The target is the VWFA domain of mouse von Willebrand factor A domain-containing protein 7.

Target sequence: ASSLSFVLDTTGSMGEEINAAKIQARRIVEQRQGSPMEPVFYILVPFHDPGFGPVFTTSDPDSFWQKLNEIHALGGGDEPEMCLSALELALLHTPPLSDIFVFTDASPKDALLTNRVESLTRERRCRVTFLVTEDPSRTGGRRRREALSPLRFEPYEAIARASGGEVIFTKDQYIQDVAAIVGESM

Starting minibinder: QRRISLIAIILLAFLAALAKGNEDPSVYIKRFDRKDGKTEDFYLSGSDPEAADKAIRFLKRVLKDQ

Co-folded model of the target and the binder:
């Protein structure tokens, strides 16, 4: 992979998710620094309702970290967002064979873009992983008998499947504890 | 020069939250194999008395897949 690309939901409920993106970015940079796996570019595409973008790109990990630190959750817009539009922008700017991480607390409002984004994901050969901070009991993972997430998340599943990525549902209140543990695992 | 997967990060966070005892963590993970399209589903809940054992077994498998 030659870039680290984040697609980040910045609506008012996303404070913990923004912090998680910061933690992940720091650990990836620290882990890969000085190695062939070090990202050449860092890409950030924020999104909210009704807007998305602009794309931020840098070759400097410190600038990327500073940009993430400047991002604050926006008030007012609490509804699902233009996630797939932002992901499309990220795919157009992300080098092939790169990892793209999407952080959101909601299903996409622009789900009609699913087939187009899925096709672009295959063409760019990027691995797309979604971190969705929504109570897993509402996504169908409760009681082990449930095999599928609700249909509202099918767009994320289709895109992750096309890329060999993941869709992860978790509560936001504990996600921040991971930073020290992750940095020591290699 | 190994890369830590996001799943491993989340599983470690889940285990840390269990150890602290002041949270009720939960996570649902869907992984997709690009070659054969198979889906793996994992649900972990802090209210499950077997949660730590399940998380550890899943983490071991994720790390072997790296």
């Amino acid at each position: 992979a030659s870039s680290l690309s984040f697609v980040l939901d910045t609506t008012g409920s996303m404070g913990e998710e923004i912090n998680a993106a910061k933690i992940q970015a720091r650990r990836i940079v620290e882990q890969r620094q000085g190695s062939p796996m070090e990202p050449v570019f860092y890409i950030l595409v924020p999104f909210h309702d009704p807007g998305f973008g602009p794309v931020f790109t840098t070759s400097d990990p410190d600038s990327f970290w500073q940009k993430l630190n400047e991002i604050h959750a926006l008030g007012g817009g609490d509804e699902p967002e233009m996630c797939l539009s932002a992901l499309e922008l990220a795919l157009l700017h992300t080098p092939p064979l790169s990892d793209i991480f999407v952080f959101t607390d909601a299903s996409p409002k622009d789900a009609l873009l699913t087939n187009r984004v899925e096709s672009l994901t295959r063409e760019r050969r990027c691995r797309v992983t979604f971190l969705v901070t929504e109570d897993p009991s509402r996504t169908g993972g409760r009681r082990r008998r449930e095999a599928l997430s609700p249909l509202r998340f099918e767009p994320y599943e289709a895109i992750a499947r096309a890329s060999g990525g993941e869709v992860i549902f978790t509560k936001d209140q504990y996600i921040q504890d991971v930073a020290a543990i992750v940095g020591e695992s290699m | 020069q190994r890369r830590i997967s996001l799943i491993a990060i989340i599983l470690l966070a889940f285990l840390a939250a269990l150890a602290k005892g002041n949270e009720d963590p939960s996570v649902y993970i869907k992984r997709f194999d690009r070659k054969d399209g198979k889906t793996e589903d994992f649900y972990l809940s802090g209210s499950d008395p077997e949660a730590a054992d399940k998380a550890i077994r899943f983490l071991k498998r994720v790390l072997k897949d790296q």

Nothing here is measured; every structure and outcome is a computed prediction.

## Mutant 1: R3Y, I9L

In the starting design, our first reference, binder Arg3 forms a salt bridge with target Asp99 but lies near the like charges of Arg32 and Arg127. Binder Ile9, in the first helix, touches target Val178. Predicted affinity following these substitutions decreases sharply. The model cannot place the binder reliably, so no contacts explain the drop.

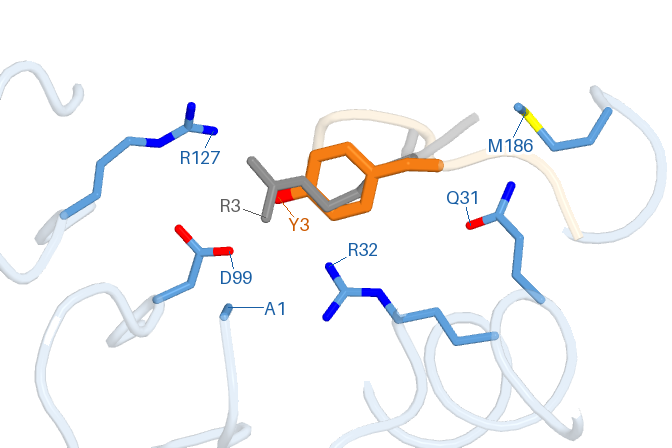
R3Y overlaid on the reference pose, old side chain gray and new orange, with target Arg32, Asp99 and Arg127 in blue. Throughout, dashed lines are the polar contacts of just the one model drawn; a bond that most other predictions lack is treated as absent in the text.

## Mutant 2: R2W, T39W, Y43Q

Binder Arg2 touches target Met186, Thr39 grazes target Arg161, and Tyr43 rests on target Pro136, Gly141 and Arg142. Set against the reference, this variant is a weaker predicted binder. The pose shifts, Trp2 and Trp39 meeting target Arg32 and Glu157 respectively, while Gln43 finds no lasting partner. Losing the tyrosine's packing may contribute.

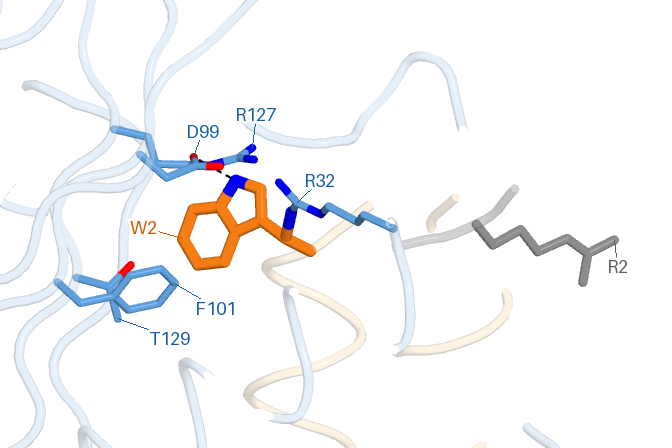
R2W near target Arg32 and Arg127, with the reference overlaid on the new pose.

## Mutant 3: Q1S, R3Y, K20S

Binder Gln1 has no steady partner, while Arg3 and Lys20 pair with target Asp99 and Asp177. With these substitutions, modelled binding appears greatly diminished. No reliable pose emerges; removing both salt bridges is one possible cause.

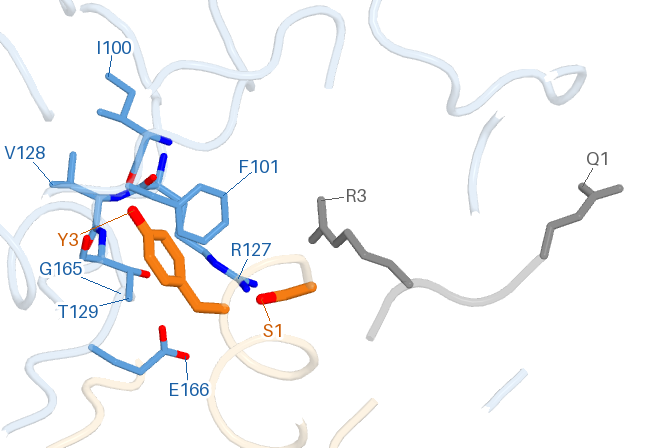
R3Y and Q1S overlaid on the reference pose, with target Phe101, Arg127 and Glu166.

## Mutant 4: I4L, I9L, R34K

Binder Ile4, Ile9 and Arg34 touch target Gln31, Val178 and Ser163, respectively. When these substitutions are applied, contact with the target should weaken. Conservative as they are, they leave the docking uncertain and the cause unclear.

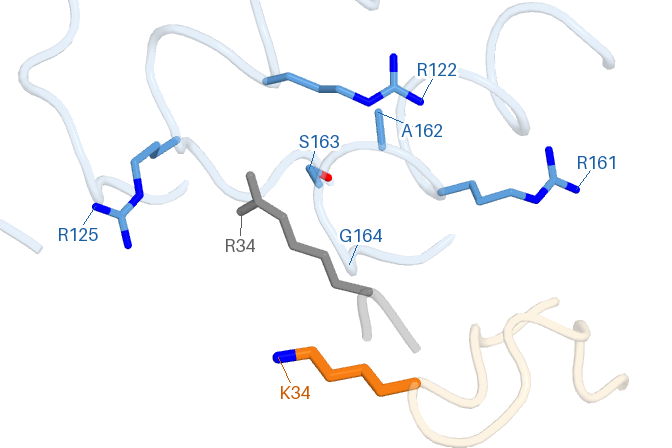
R34K overlaid on the reference pose, near target Arg125 and Ser163.

## Mutant 5: P25M, Y28E

Binder Pro25 rests on target Tyr174. Binder Tyr28 pairs its backbone with target Phe169 and also lies against Thr139 to Gly141 and Ser149. Computed affinity falls steeply relative to the reference. No dependable pose results, perhaps because a charged side chain replaces a well-packed ring.

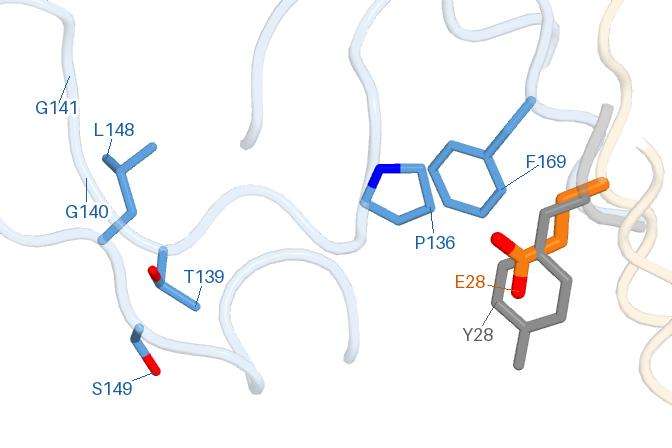
Y28E with target Thr139, Ser149 and Phe169.

## Mutant 6: I7A, R34K

Ile7, in the binder's helix, presses on target Glu166, and loop residue Arg34 sits near target Arg125. This variant is a stronger predicted binder and becomes the reference. Ala7 only brushes Glu166, which gains a salt bridge to binder Arg31, and binder Ile10 reaches target Leu131. Lys34 keeps target Ser163 without the close like charge. Less crowding and less repulsion could both help, although R34K also appears in the weaker mutant 4.

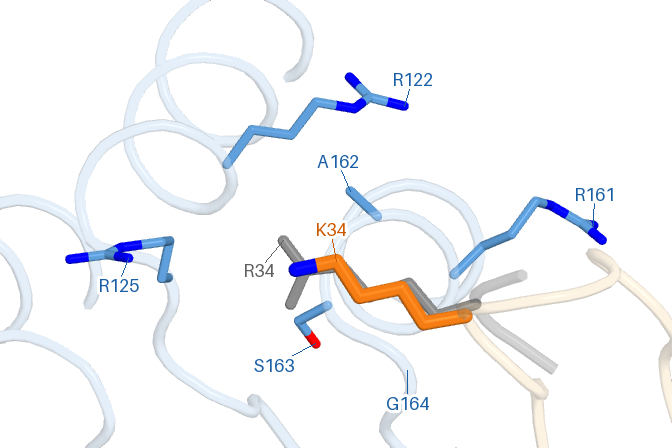
R34K with target Arg125 and Ser163.

## Mutant 7: R3Q, D41Y

Binder Arg3 still pairs with target Asp99; Asp41, on the binder's second strand, makes no lasting contact. In the presence of these substitutions, predicted binding appears much diminished. The placement is uncertain, but glutamine plausibly gives up the salt bridge with little packing in return.

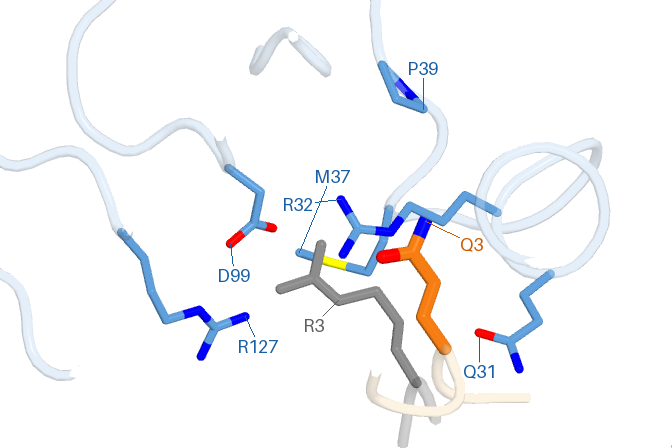
R3Q overlaid on the reference pose, near target Arg32, Asp99 and Arg127.

## Mutant 8: R3Y, S26E, Y28L

Binder Arg3 lies among target Arg32, Asp99 and Arg127. On the binder's first strand, Ser26 touches target Pro136 and Thr170, and Tyr28 covers target Leu148, Ser149 and Phe169. With these substitutions applied, the modelled interaction should strengthen, and all three are carried forward.

Tyr3 packs against target Ile28 and Arg32 and hydrogen-bonds to Asp99 and Arg127, suggesting that a neutral, polar ring suits this mixed-charge patch. Glu26 leans on target Lys171, and Leu28 preserves the strand pairing. Since R3Y also appears in mutants 1 and 3, any benefit seems to depend on the surrounding sequence.

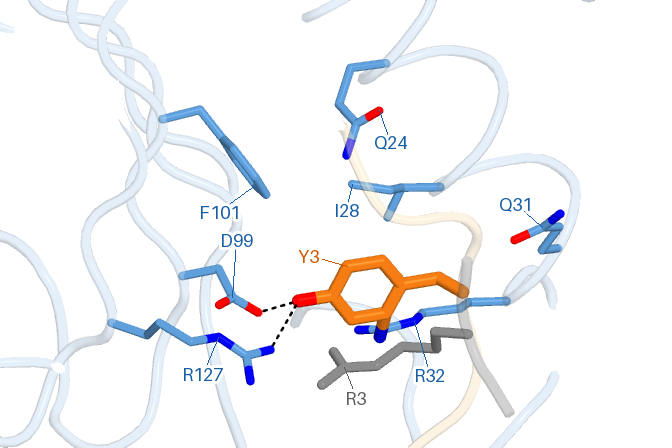
R3Y with target Ile28, Arg32, Asp99 and Arg127.

## Mutant 9: L6V, A13E, E23D

Binder Leu6 nestles among target Gln24, Phe101, Phe103 and Ile168. Binder Ala13 touches target Tyr174 and Val178, and Glu23 also meets that tyrosine. Predicted affinity decreases against the reference. In a shifted pose, Glu13 gains target Gln24 and Arg27, but Val6 loses target Gln24 and Phe103, and Asp23 disengages. The shortened side chains may cost more than the glutamate returns.

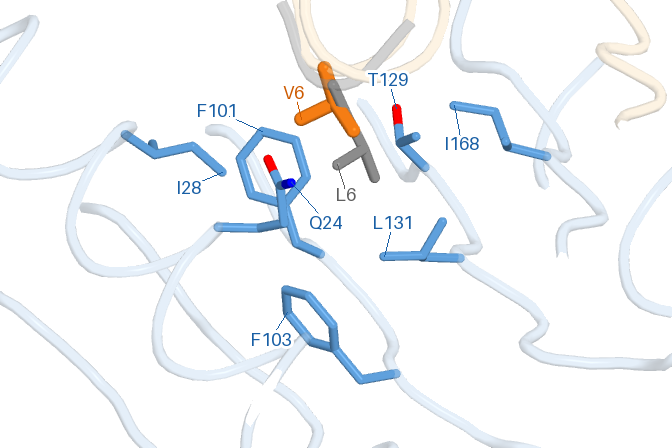
L6V with target Phe101, Phe103 and Ile168.

## Mutant 10: I4L, I9L, A13E

Binder Ile4 makes a backbone hydrogen bond to target Gln31, Ile9 now touches target Ile23 and Gln24, and Ala13 faces target Tyr174 and Val178. The variant is predicted to be a stronger binder and becomes the reference.

Leu4 adds packing against Gln31, while Leu9 makes only glancing contact. Glu13 hydrogen-bonds to target Gln24 and extends its packing to Ile175, Gln176 and Ile181. That longer reach may help, but each substitution has also appeared in a weaker mutant, so the credit belongs to the combination.

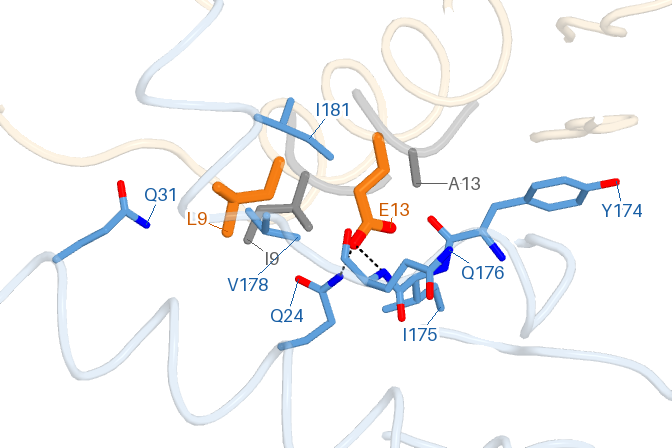
A13E and I9L with target Gln24, Tyr174, Val178 and Ile181.

## Mutant 11: Y3T, A7H, L28M

Binder Tyr3 now lies against target Gln31, Arg32 and Met37, Ala7 skims target Glu166 and Ile168, and Leu28 covers target Phe169. With these substitutions present, computed binding appears severely diminished. His7 hydrogen-bonds to Glu166 and Met28 keeps the strand pairing, but Thr3 scarcely reaches the target, and binder Leu4 and Leu6 lose target Gln31 and Phe101. Removing the ring probably loosens the binder's N-terminal end.

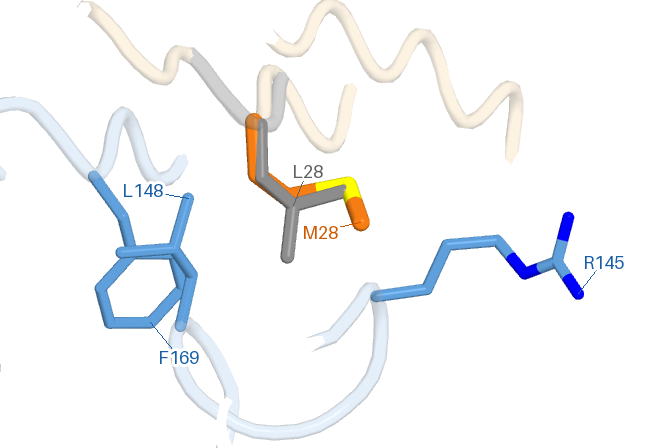
L28M with target Arg145, Leu148 and Phe169.

## Mutant 12: P25V, R31T

Binder Pro25 touches target Tyr174, and Arg31 forms a salt bridge with target Glu166. When both are replaced, predicted binding should persist about unchanged, and the reference stays. Val25 and Thr31 pack against the same partners, which suggests the salt bridge is dispensable.

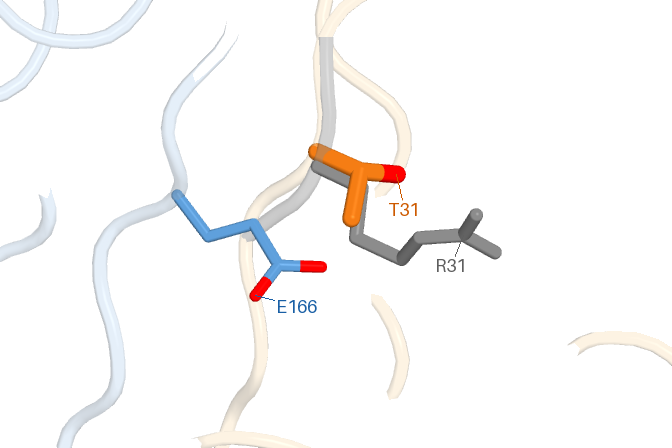
R31T with target Glu166.

## Mutant 13: A17Y, E26D

Binder Ala17 grazes target Tyr174, while Glu26 has a backbone hydrogen bond with target Thr170 and lies along Lys171. Expected affinity decreases following these substitutions. Tyr17 packs against Tyr174, but Asp26 retains only faint contacts, and binder Asp24 loses its salt bridge to Lys171. The shorter acid may hold this end of the strand less well.

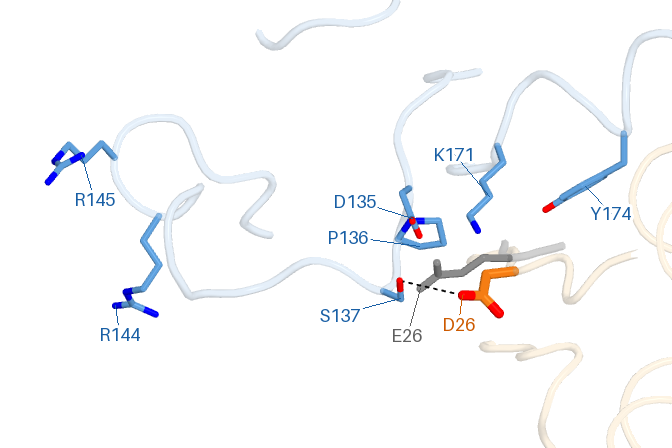
E26D with target Pro136, Lys171 and Tyr174.

## Mutant 14: L9Y, E13L, R31W

Binder Leu9 brushes target Gln24, Ile28 and Gln31, Glu13 hydrogen-bonds to that same Gln24, and Arg31 pairs with target Glu166. Set against the reference, this variant is a far weaker predicted binder. Added bulk or lost polar contacts could be responsible, but there is no trustworthy pose to tell us.

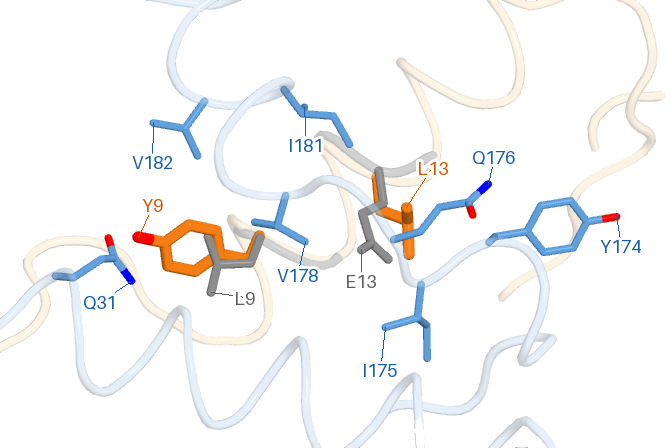
E13L and L9Y overlaid on the reference pose, with target Gln31, Tyr174 and Ile181.

## Mutant 15: A16F, I29W

Ala16, on the binder's helix, touches target Ile181, and Ile29, on its strand, touches target Ile168. With both aromatics present, modelled binding appears greatly reduced. The binder finds no convincing placement, possibly because these sites lack room for large rings.

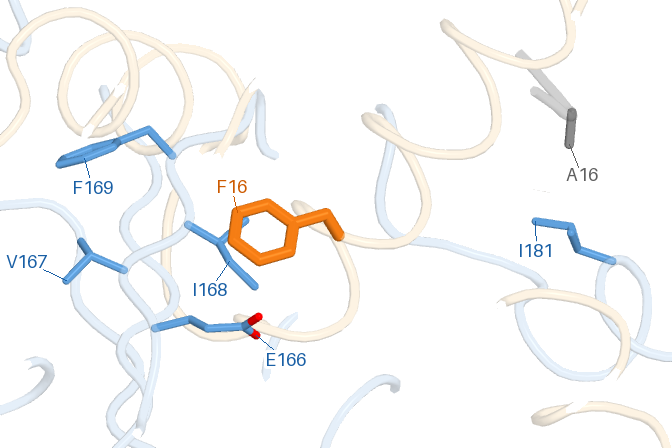
A16F overlaid on the reference pose, with target Ile168 and Ile181.

## Mutant 16: E13S, L28G

Binder Glu13 spans target Gln24 and the surface around Val178, and Leu28 lies on target Phe169. When both are trimmed, the modelled interaction should weaken markedly. Ser13 hardly reaches target Ile181, Gly28 keeps only its backbone pairing, and the pose shifts, stripping binder Tyr3 of its packing. The lost side chains probably help seat the whole binder.

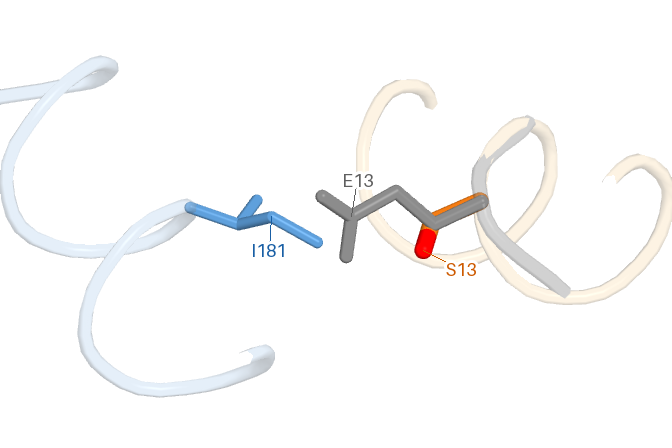
E13S near target Ile181, with the reference overlaid on the new pose.

## What the target wants

The best design is mutant 10, predicted to bind far better than the start, with a confidently modelled interface. It carries R3Y, I4L, I7A, I9L, A13E, S26E, Y28L and R34K.

Final sequence: QRYLSLAALILLEFLAALAKGNEDPEVLIKRFDKKDGKTEDFYLSGSDPEAADKAIRFLKRVLKDQ

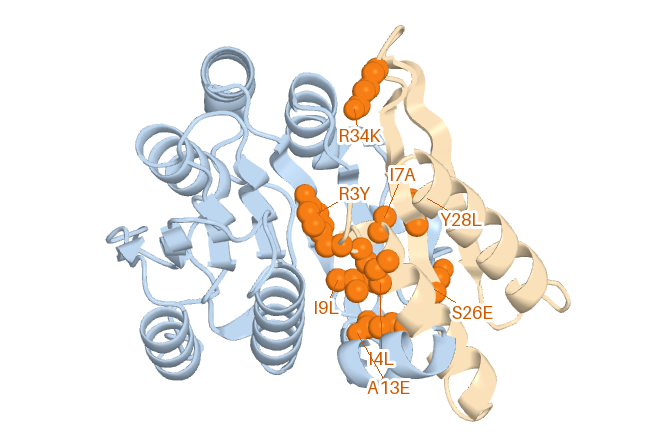
The final complex, target pale blue and binder pale orange, with side chains that differ from the start as orange spheres.

The predictions favor a binder strand paired with target Val167 and Phe169 through the backbones of Lys30 and Leu28. Along it, they favor glutamate at 26 against target Lys171 and hydrophobic side chains at 28, 29 and 32, covering target Phe169, Ile168 and the helix around Ala160. Just before it, binder Asp24 supplies a salt bridge to Lys171.

On the binder's helix, they favor aliphatic Leu6 and Ile10 against the target sheet around Ile168, small residues at 7 and 16, and a long polar Glu13 reaching target Gln24. In the preceding loop, Tyr3 and Leu4 cover target Gln31 and Arg32. Binder positions 25 and 31 look tolerant of modest changes.

The predictions disfavor mutants that shorten binder residues 3, 6, 13 or 26, put glycine or glutamate at 28, or place large rings at 16 and 29. Every mutant combines substitutions, so these preferences are inferences that may depend on context.